The target was the Immunity MXAN-0049 protein domain-containing protein from Bacillus.

Target sequence: MKIWQLTNLLGNDELTTCNKNGQEVFEDGFNGIPMLSTWKPIQMKTYKHMEKADLLSFEGESFPTPPIFTKKAIHILNDLIEDQVECLPLLHETYSCYAVNVTNIFECVDHKKSVSTKYGGYDEFIFIPEKVENQHIFRNSNTQHSLGDLPITSVEIFVSDAFKERVTNSGLKGFRFKLVWESDEKNDE

Starting minibinder sequence: SVRAILRVVARLLRALRKALTQERQRQIAEEAKRELEAAGADVDIEEENGAVIVPIRFETPDGKRQLMVIETKGGDQKVTITQLN

Predicted structure:
Amino acid sequence: MKIWQLTNLLGNDELTTCNKNGQEVFEDGFNGIPMLSTWKPIQMKTYKHMEKADLLSFEGESFPTPPIFTKKAIHILNDLIEDQVECLPLLHETYSCYAVNVTNIFECVDHKKSVSTKYGGYDEFIFIPEKVENQHIFRNSNTQHSLGDLPITSVEIFVSDAFKERVTNSGLKGFRFKLVWESDEKNDE
Amino acid sequence: SVRAILRVVARLLRALRKALTQERQRQIAEEAKRELEAAGADVDIEEENGAVIVPIRFETPDGKRQLMVIETKGGDQKVTITQLN
Repeated sequence: MKIWQLTNLLGNDELTTCNKNGQEVFEDGFNGIPMLSTWKPIQMKTYKHMEKADLLSFEGESFPTPPIFTKKAIHILNDLIEDQVECLPLLHETYSCYAVNVTNIFECVDHKKSVSTKYGGYDEFIFIPEKVENQHIFRNSNTQHSLGDLPITSVEIFVSDAFKERVTNSGLKGFRFKLVWESDEKNDE
Repeated sequence: SVRAILRVVARLLRALRKALTQERQRQIAEEAKRELEAAGADVDIEEENGAVIVPIRFETPDGKRQLMVIETKGGDQKVTITQLN
């Protein structure tokens, strides 16, 4: 079993918000708190034309910044992600795309077995196999905080090997993955 | 305020991703340090093993002390947030 971190590629088309209302929504961040029931699609524009992609970059002040997936990516990944994210519609001249709010947040990282930095983050992630074996996109709750009235999750978005393989085999463009853990621990038998 | 700190953090993360060298990453961090301090944070800049590390300490309105650490090494970023009290 492998767990990957979904990371940004430089060089994908960059989108930003068209107006102050949209800017304020993005500034509040995408923290896994459900937003879909009250969501109104946000008007977007191209900030910088780069490469066309199925994972788009957001240029603007958002923390945490959501990944932006094309409708094509959502469709291809649907059976893996449908109960683990909210896909929040965006409006754009040329892209059919969504801000992705990862709502699947739980204690997936074994804090005791993981290698921590002196600042409490991780140099090495060790996952809890029985908790992640059927999860495809998720965040770790044991770094989740409330910053006053702003709930904050960890910024890392973890994905399953099935998610990574689906993307790799589908021809979806612009996704980047970093291997962060493997359950069989190339171990020293 | 927390929102002002997070706006600077968002800009910092975007700028660090685009920087081609550790020296440029340090320069970007030094600029952000001044903005973060103006927003009420206590900020350090450290360099270790080719990484630029930016510990950011601030207090939220509920009185809790927060430590946000941004680490950039090459094209990779780590962000952690820890409540200290």

None of these binders was made or tested, and all structures and outcomes were computed rather than measured.

Binding under the D44E swap was predicted to improve on the starting design. This position on the binder's first strand had no lasting contact with the target as either aspartate or glutamate. Elsewhere, binder L6 settled against target L147 and binder L67 left target Y119, but the contacts offered no direct explanation for the gain. The variant became the reference, meaning the best design so far, on which further swaps were made and judged.

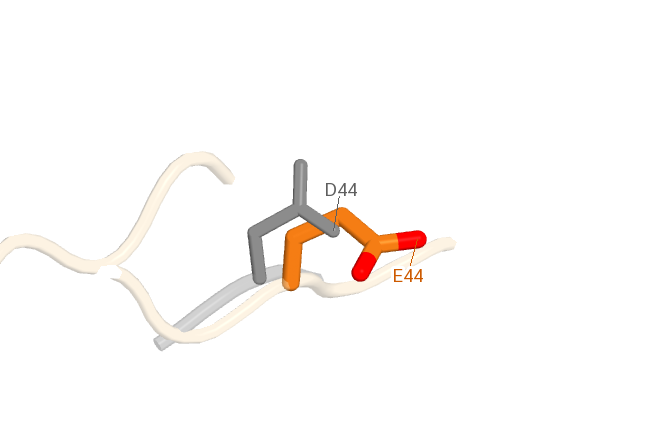
D44E, with the old side chain in gray and the new in orange; target residues, blue in close-ups, were too distant to be drawn here. Only one of the repeated predictions is pictured each time, with dashes for its possible hydrogen bonds; the text goes by what most predictions agree on, which may be fewer bonds.

The variant with P55L and G75E outperformed the reference in predicted binding. On the second strand, leucine lay against target Y119 as proline had. The loop glycine had made no steady contact, whereas E75 reached target L10 and formed a salt bridge with target R176. Binder R17 also gained hydrogen bonding to target N8. The new charge pair was a plausible source of the benefit, though neither swap was tested alone. Both were carried forward.

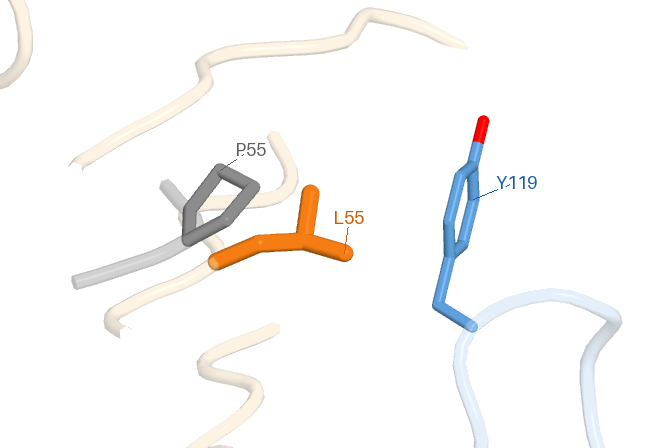
P55L beside target Y119.

Against the target, the variant with D62I and E75W was predicted to perform far worse than the reference. Loop residue 62 went from grazing target S146 to resting on target D28. Tryptophan lost the glutamate's hold on target L10 and R176, the binder shifted, and its R17 let go of target N8 and L10. Removing the salt bridge may have unsettled this region, but D62I could also have contributed.

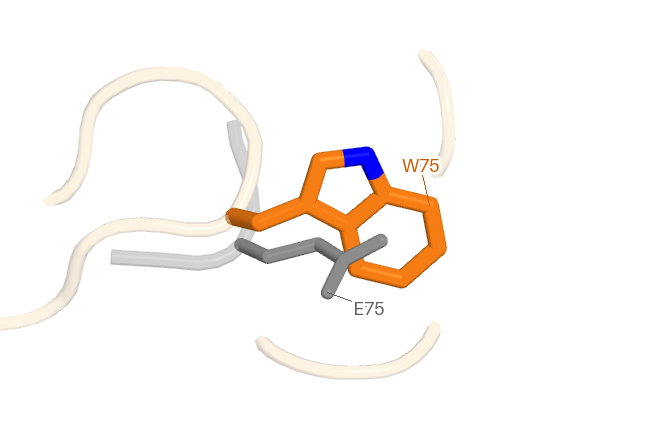
E75W, with the old binder laid onto the new pose and no target residue near enough to draw.

With Q66Y, T80S and Q83E made, the binder was expected to bind about equally well. Y66 reached target L150, where glutamine had only skimmed target S146. S80 loosened the threonine's contact with target G121, and position 83 stayed at the fringe of the interface. Gains and losses may have cancelled, and the reference was unchanged.

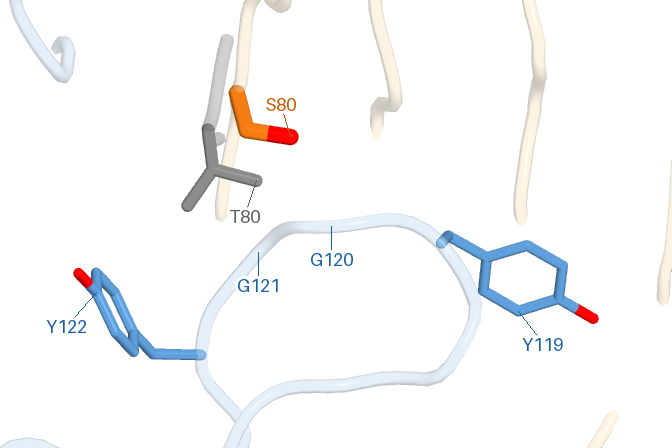
T80S beside target Y119, G120, G121 and Y122.

When R14G and D76T were applied, modelled binding weakened sharply. R14, on the binder's first helix, had paired with target E59 and hydrogen-bonded to the backbone of target G60. D76, on the fourth strand, had paired with target R176 and K178. The replacements made only glancing contact, and the binder moved. Lost charge pairing at either site could have been responsible, and glycine may also have loosened the helix.

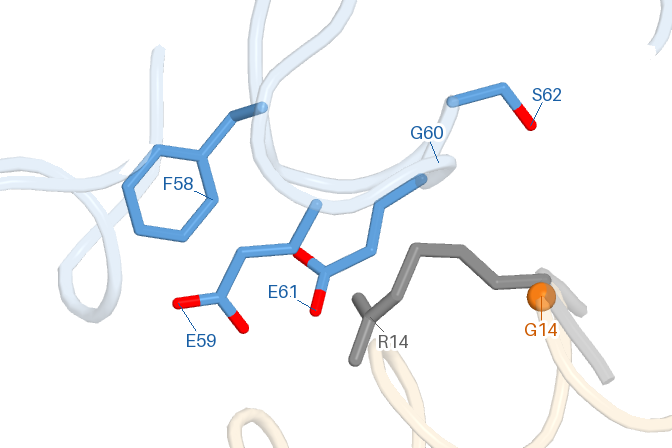
R14G with the target loop from F58 to S62.

Set against the reference, K18R, L20G and Q66H came out better in predicted binding. R18 kept the lysine's salt bridges to target E14 and E59, and position 20 had no steady contact before or after. The clearest change was on the third strand, where H66 hydrogen-bonded to target H145 and leaned on target L147, replacing the glutamine's faint touch on target S146. That made histidine a likely contributor without isolating it. All three swaps entered the reference.

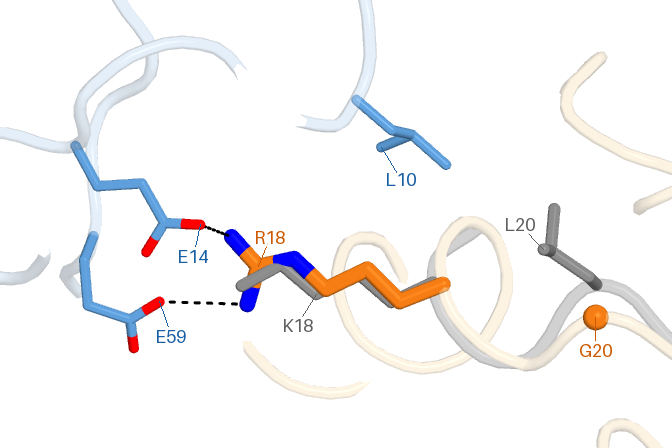
K18R and L20G with target L10, E14 and E59.

Predicted binding under V9I and R14P was impaired. Isoleucine kept the valine's contact with target F63, but proline gave up the arginine's bonds to target E59 and G60. Binder V2 and L6 also came off target L147. Proline lacks both the charge and the backbone NH of arginine, so it may have disturbed the helix as well as removing a salt bridge.

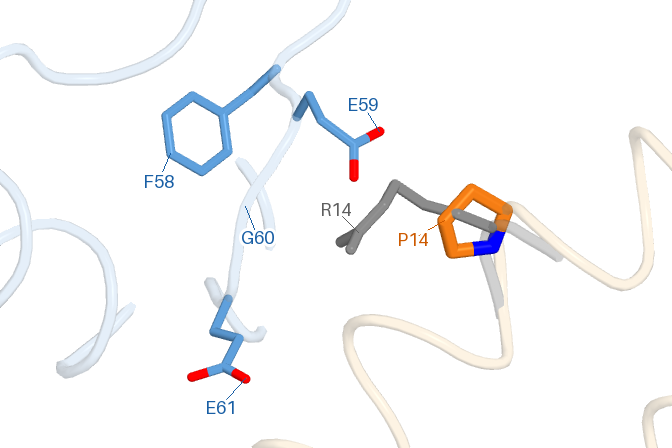
R14P with target F58, E59, G60 and E61.

The L36F variant's computed binding paralleled that of the reference. Neither side chain engaged the target from this position on the binder's second helix. Binder R7 lost its salt bridge to target E61, and binder V79 its backbone hydrogen bond to target S154, without evident cost. The swap was not kept.

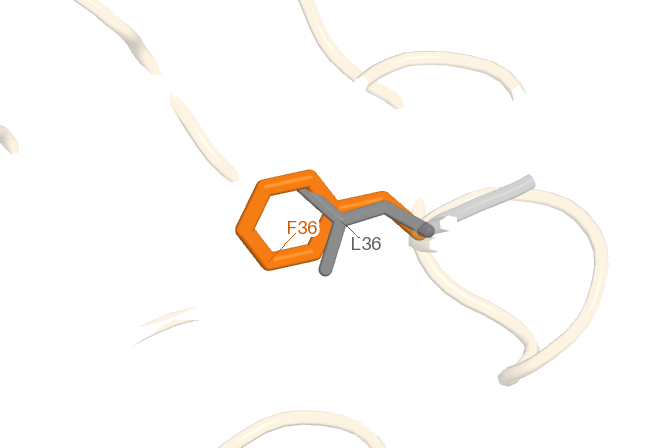
L36F, with no target residue close enough to draw.

Against the target, the K78F variant was predicted to perform on par with the reference. On the fourth strand, lysine had hydrogen-bonded to the backbone of target Y122 and D123. Phenylalanine instead nestled among target F125, E156 and V180, apparently trading polar bonds for packing of similar worth. The reference kept K78.

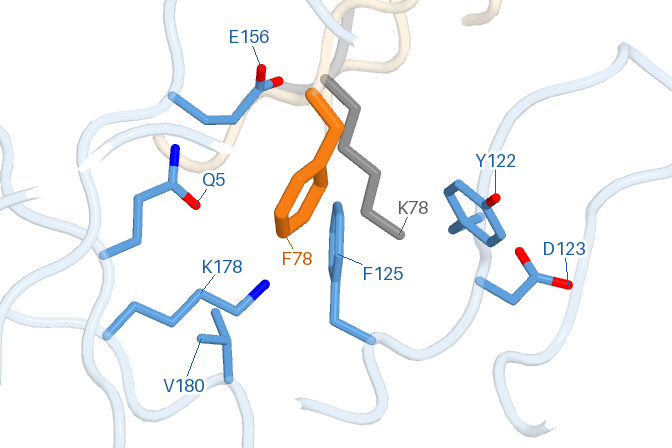
K78F among target residues including Y122, D123, F125, E156 and V180.

With R14E, E75F and K78H made, the binder was expected to bind far less well. E14 put a negative charge near target E59, where arginine had supplied a complementary one. F75 lost target L10 and R176, and binder R17 slipped from target L10. H78 retained a hydrogen bond to the backbone of target Y122, added one to target E156 and touched target F125. Since position 78 had tolerated phenylalanine, the other swaps seemed the likelier causes.

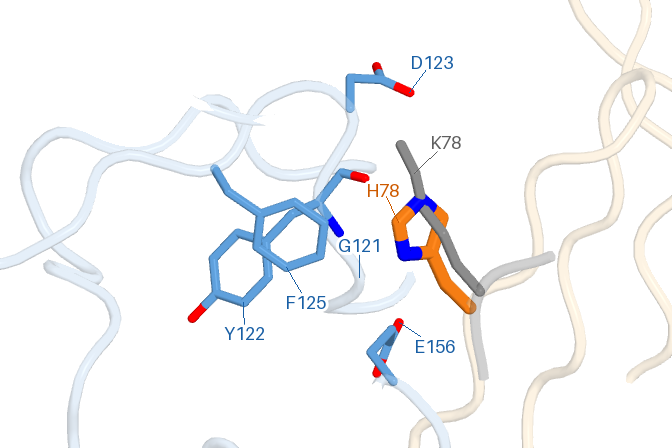
K78H with target G121, Y122, D123, F125 and E156.

When R17Q and H66Y were applied, predicted binding weakened. Glutamine preserved the arginine's hydrogen bonding to target N8 and its contact with target L10, while removing a positive charge near target R176. Tyrosine lost the histidine's contacts with target H145 and L147, and binder V2 and L6 left L147 too. The contacts pointed more toward position 66, although the effects were not separated.

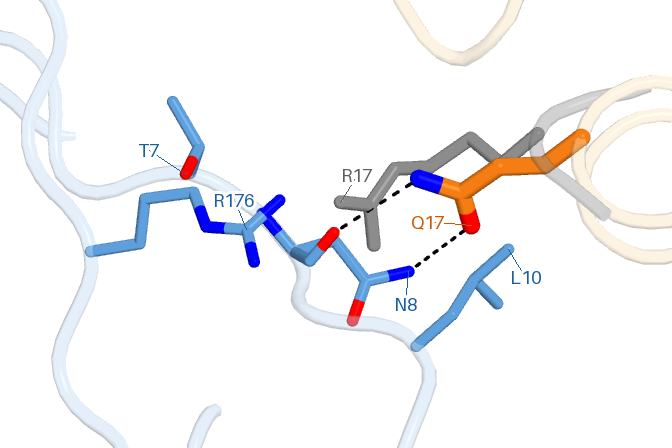
R17Q with target T7, N8, L10 and R176.

Compared with the reference, E71D came out far worse in computed binding. E71, on the third strand, had merely sat near the like charge of target D123, and the shorter aspartate made no steady contact. Yet the binder shifted, its V2 and L6 losing target L147 and its R7 no longer lying against target E61. The local contacts did not explain so large an effect from a conservative swap.

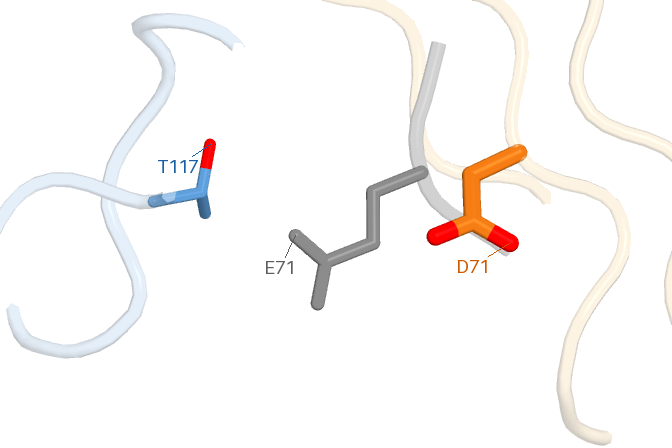
E71D near target T117.

Binding under R17K and E71S was predicted to be severely impaired. Lysine still hydrogen-bonded to the backbone of target N8, but lost the bond to its side chain and the contact with target L10. Serine did not engage the target, and binder V2 and L6 again left target L147. Either swap could have mattered, though the E71D result suggested that glutamate served a role its contacts did not reveal.

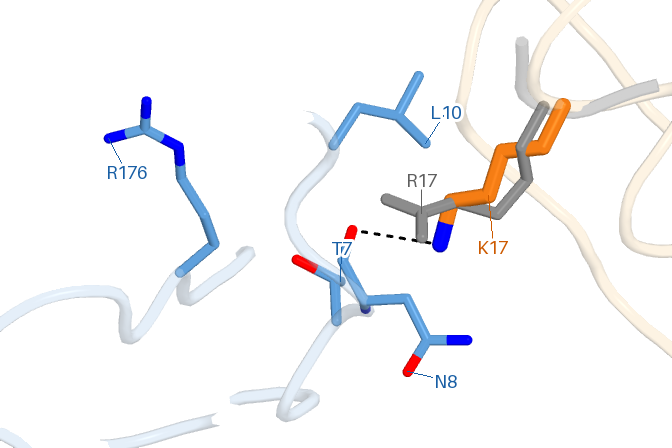
R17K with target T7, N8, L10 and R176.

The variant with A19T, H66Y and K78S underperformed the reference in modelled binding. Position 19, on the first helix, stayed out of the interface. Y66 remained against target L147 this time, but hydrogen-bonded to the backbone of target S146 instead of to target H145. S78 lost the lysine's bonds to target Y122 and D123 and only brushed target E156. Unlike phenylalanine, serine offered little packing in return, so both 66 and 78 were plausible causes.

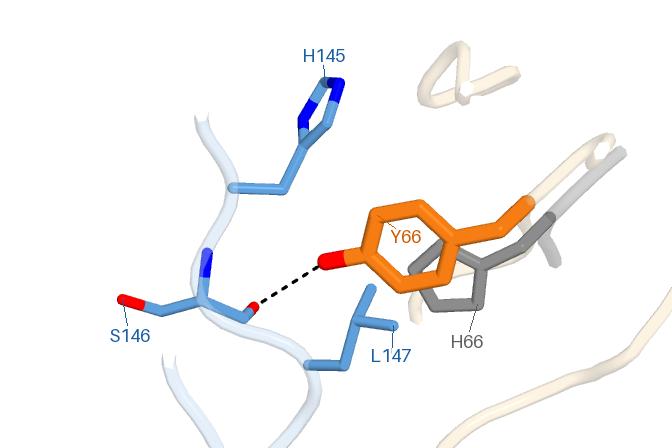
H66Y with target H145, S146 and L147.

With D42N, L55P and M68I made, the binder was expected to bind about as well as the reference. Position 42 had no steady contact either way, proline lay against target Y119 as leucine had, and I68 lost the methionine's contact with target F63. Binder E46 engaged target Y119 and took over from binder E48 in pairing with target K118, perhaps compensating. The tolerated return to proline hinted that G75E had mattered more than P55L in their earlier joint gain. None of these swaps was kept.

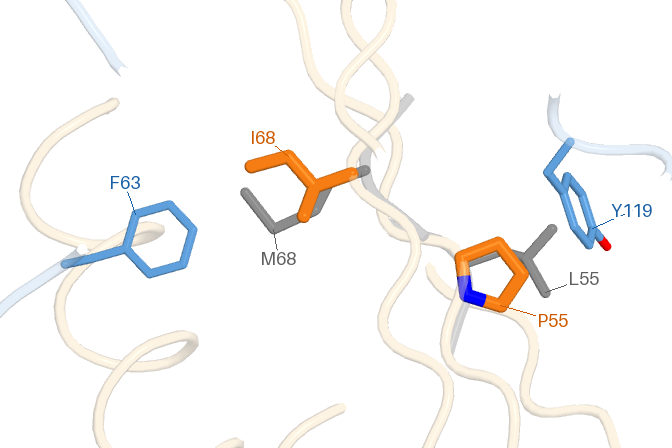
L55P and M68I with target F63 and Y119.

When E75W and I81H were applied, computed binding weakened greatly. Tryptophan kept contact with target L10 but could not replace the salt bridge to target R176, and binder R17 lost its hydrogen bonding to target N8. On the fourth strand, I81 had rested against target H145 and I152, whereas the more polar histidine lay against target H145 and L147. Both the lost charge pair and the altered hydrophobic fit may have counted.

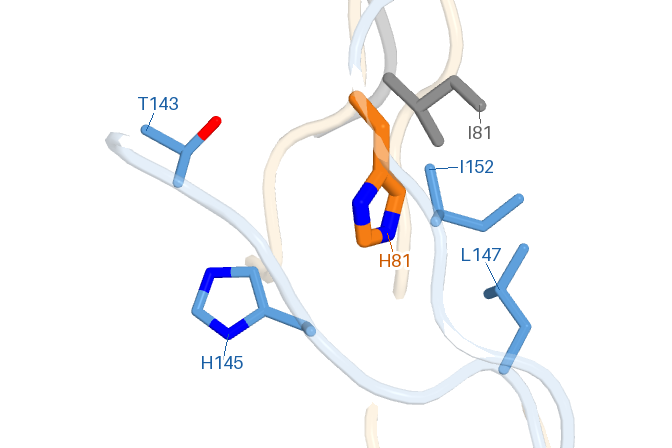
I81H with target T143, H145, L147 and I152.

Against the reference, R17E came out worse in predicted binding. Glutamate still touched target L10 but could not donate the arginine's hydrogen bonds to target N8. Although arginine had sat near the like charge of target R176, reversing the charge produced no new salt bridge, and binder D76 lost its own to R176. Hydrogen bonding therefore seemed more valuable here than relief from repulsion.

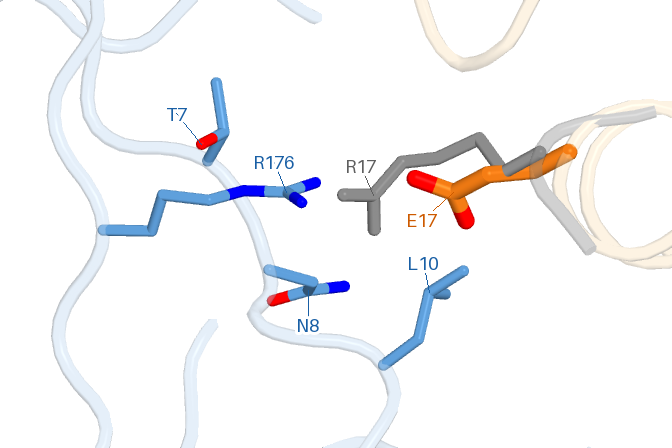
R17E with target T7, N8, L10 and R176.

The best design overall carried K18R, L20G, D44E, P55L, Q66H and G75E. It was predicted to bind far better than the start, with a confidently modelled interface.

Final sequence: SVRAILRVVARLLRALRRAGTQERQRQIAEEAKRELEAAGADVEIEEENGAVIVLIRFETPDGKRHLMVIETKGEDQKVTITQLN

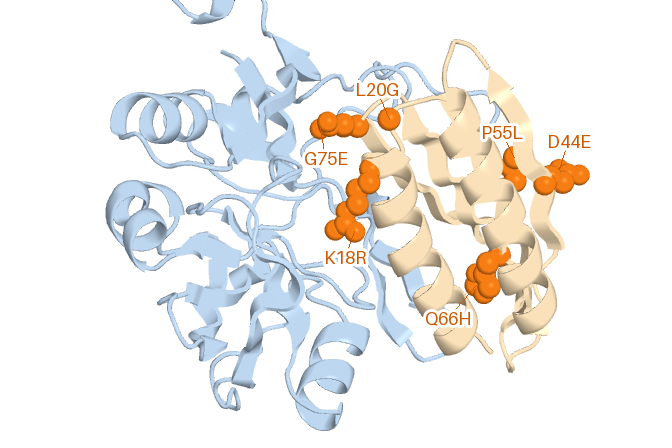
The final complex, with the target in pale blue, the binder in pale orange and the side chains that differ from the start as orange spheres.

The predictions favored a positively charged first helix facing the target's acidic residues: binder R3 with target D28, R7 with target E27 and E61, R11 with target E61, R14 with target E59, and R18 with target E14 and E59. They also favored a hydrogen-bond donor such as arginine at binder position 17 for target N8, acidic side chains at binder 75 and 76 for the target's R176 and K178 patch, and histidine at binder 66 for target H145. Much of this evidence came from combined swaps.

Hydrophobic contacts, mostly not probed singly, carried much of the rest. Binder V9, L13 and M68 met target F63, binder V2, L6 and F58 met target L147, binder I53, L55 and V69 met target Y119, and binder I81 met target I152. Binder V79 added backbone hydrogen bonds to target S154 and E156. Phenylalanine was tolerated at binder 36 and 78 but brought no gain. The predictions argued against replacing binder R14, putting an aromatic residue at 75 or an acid at 17, and shortening binder E71, however dispensable its contacts made it look.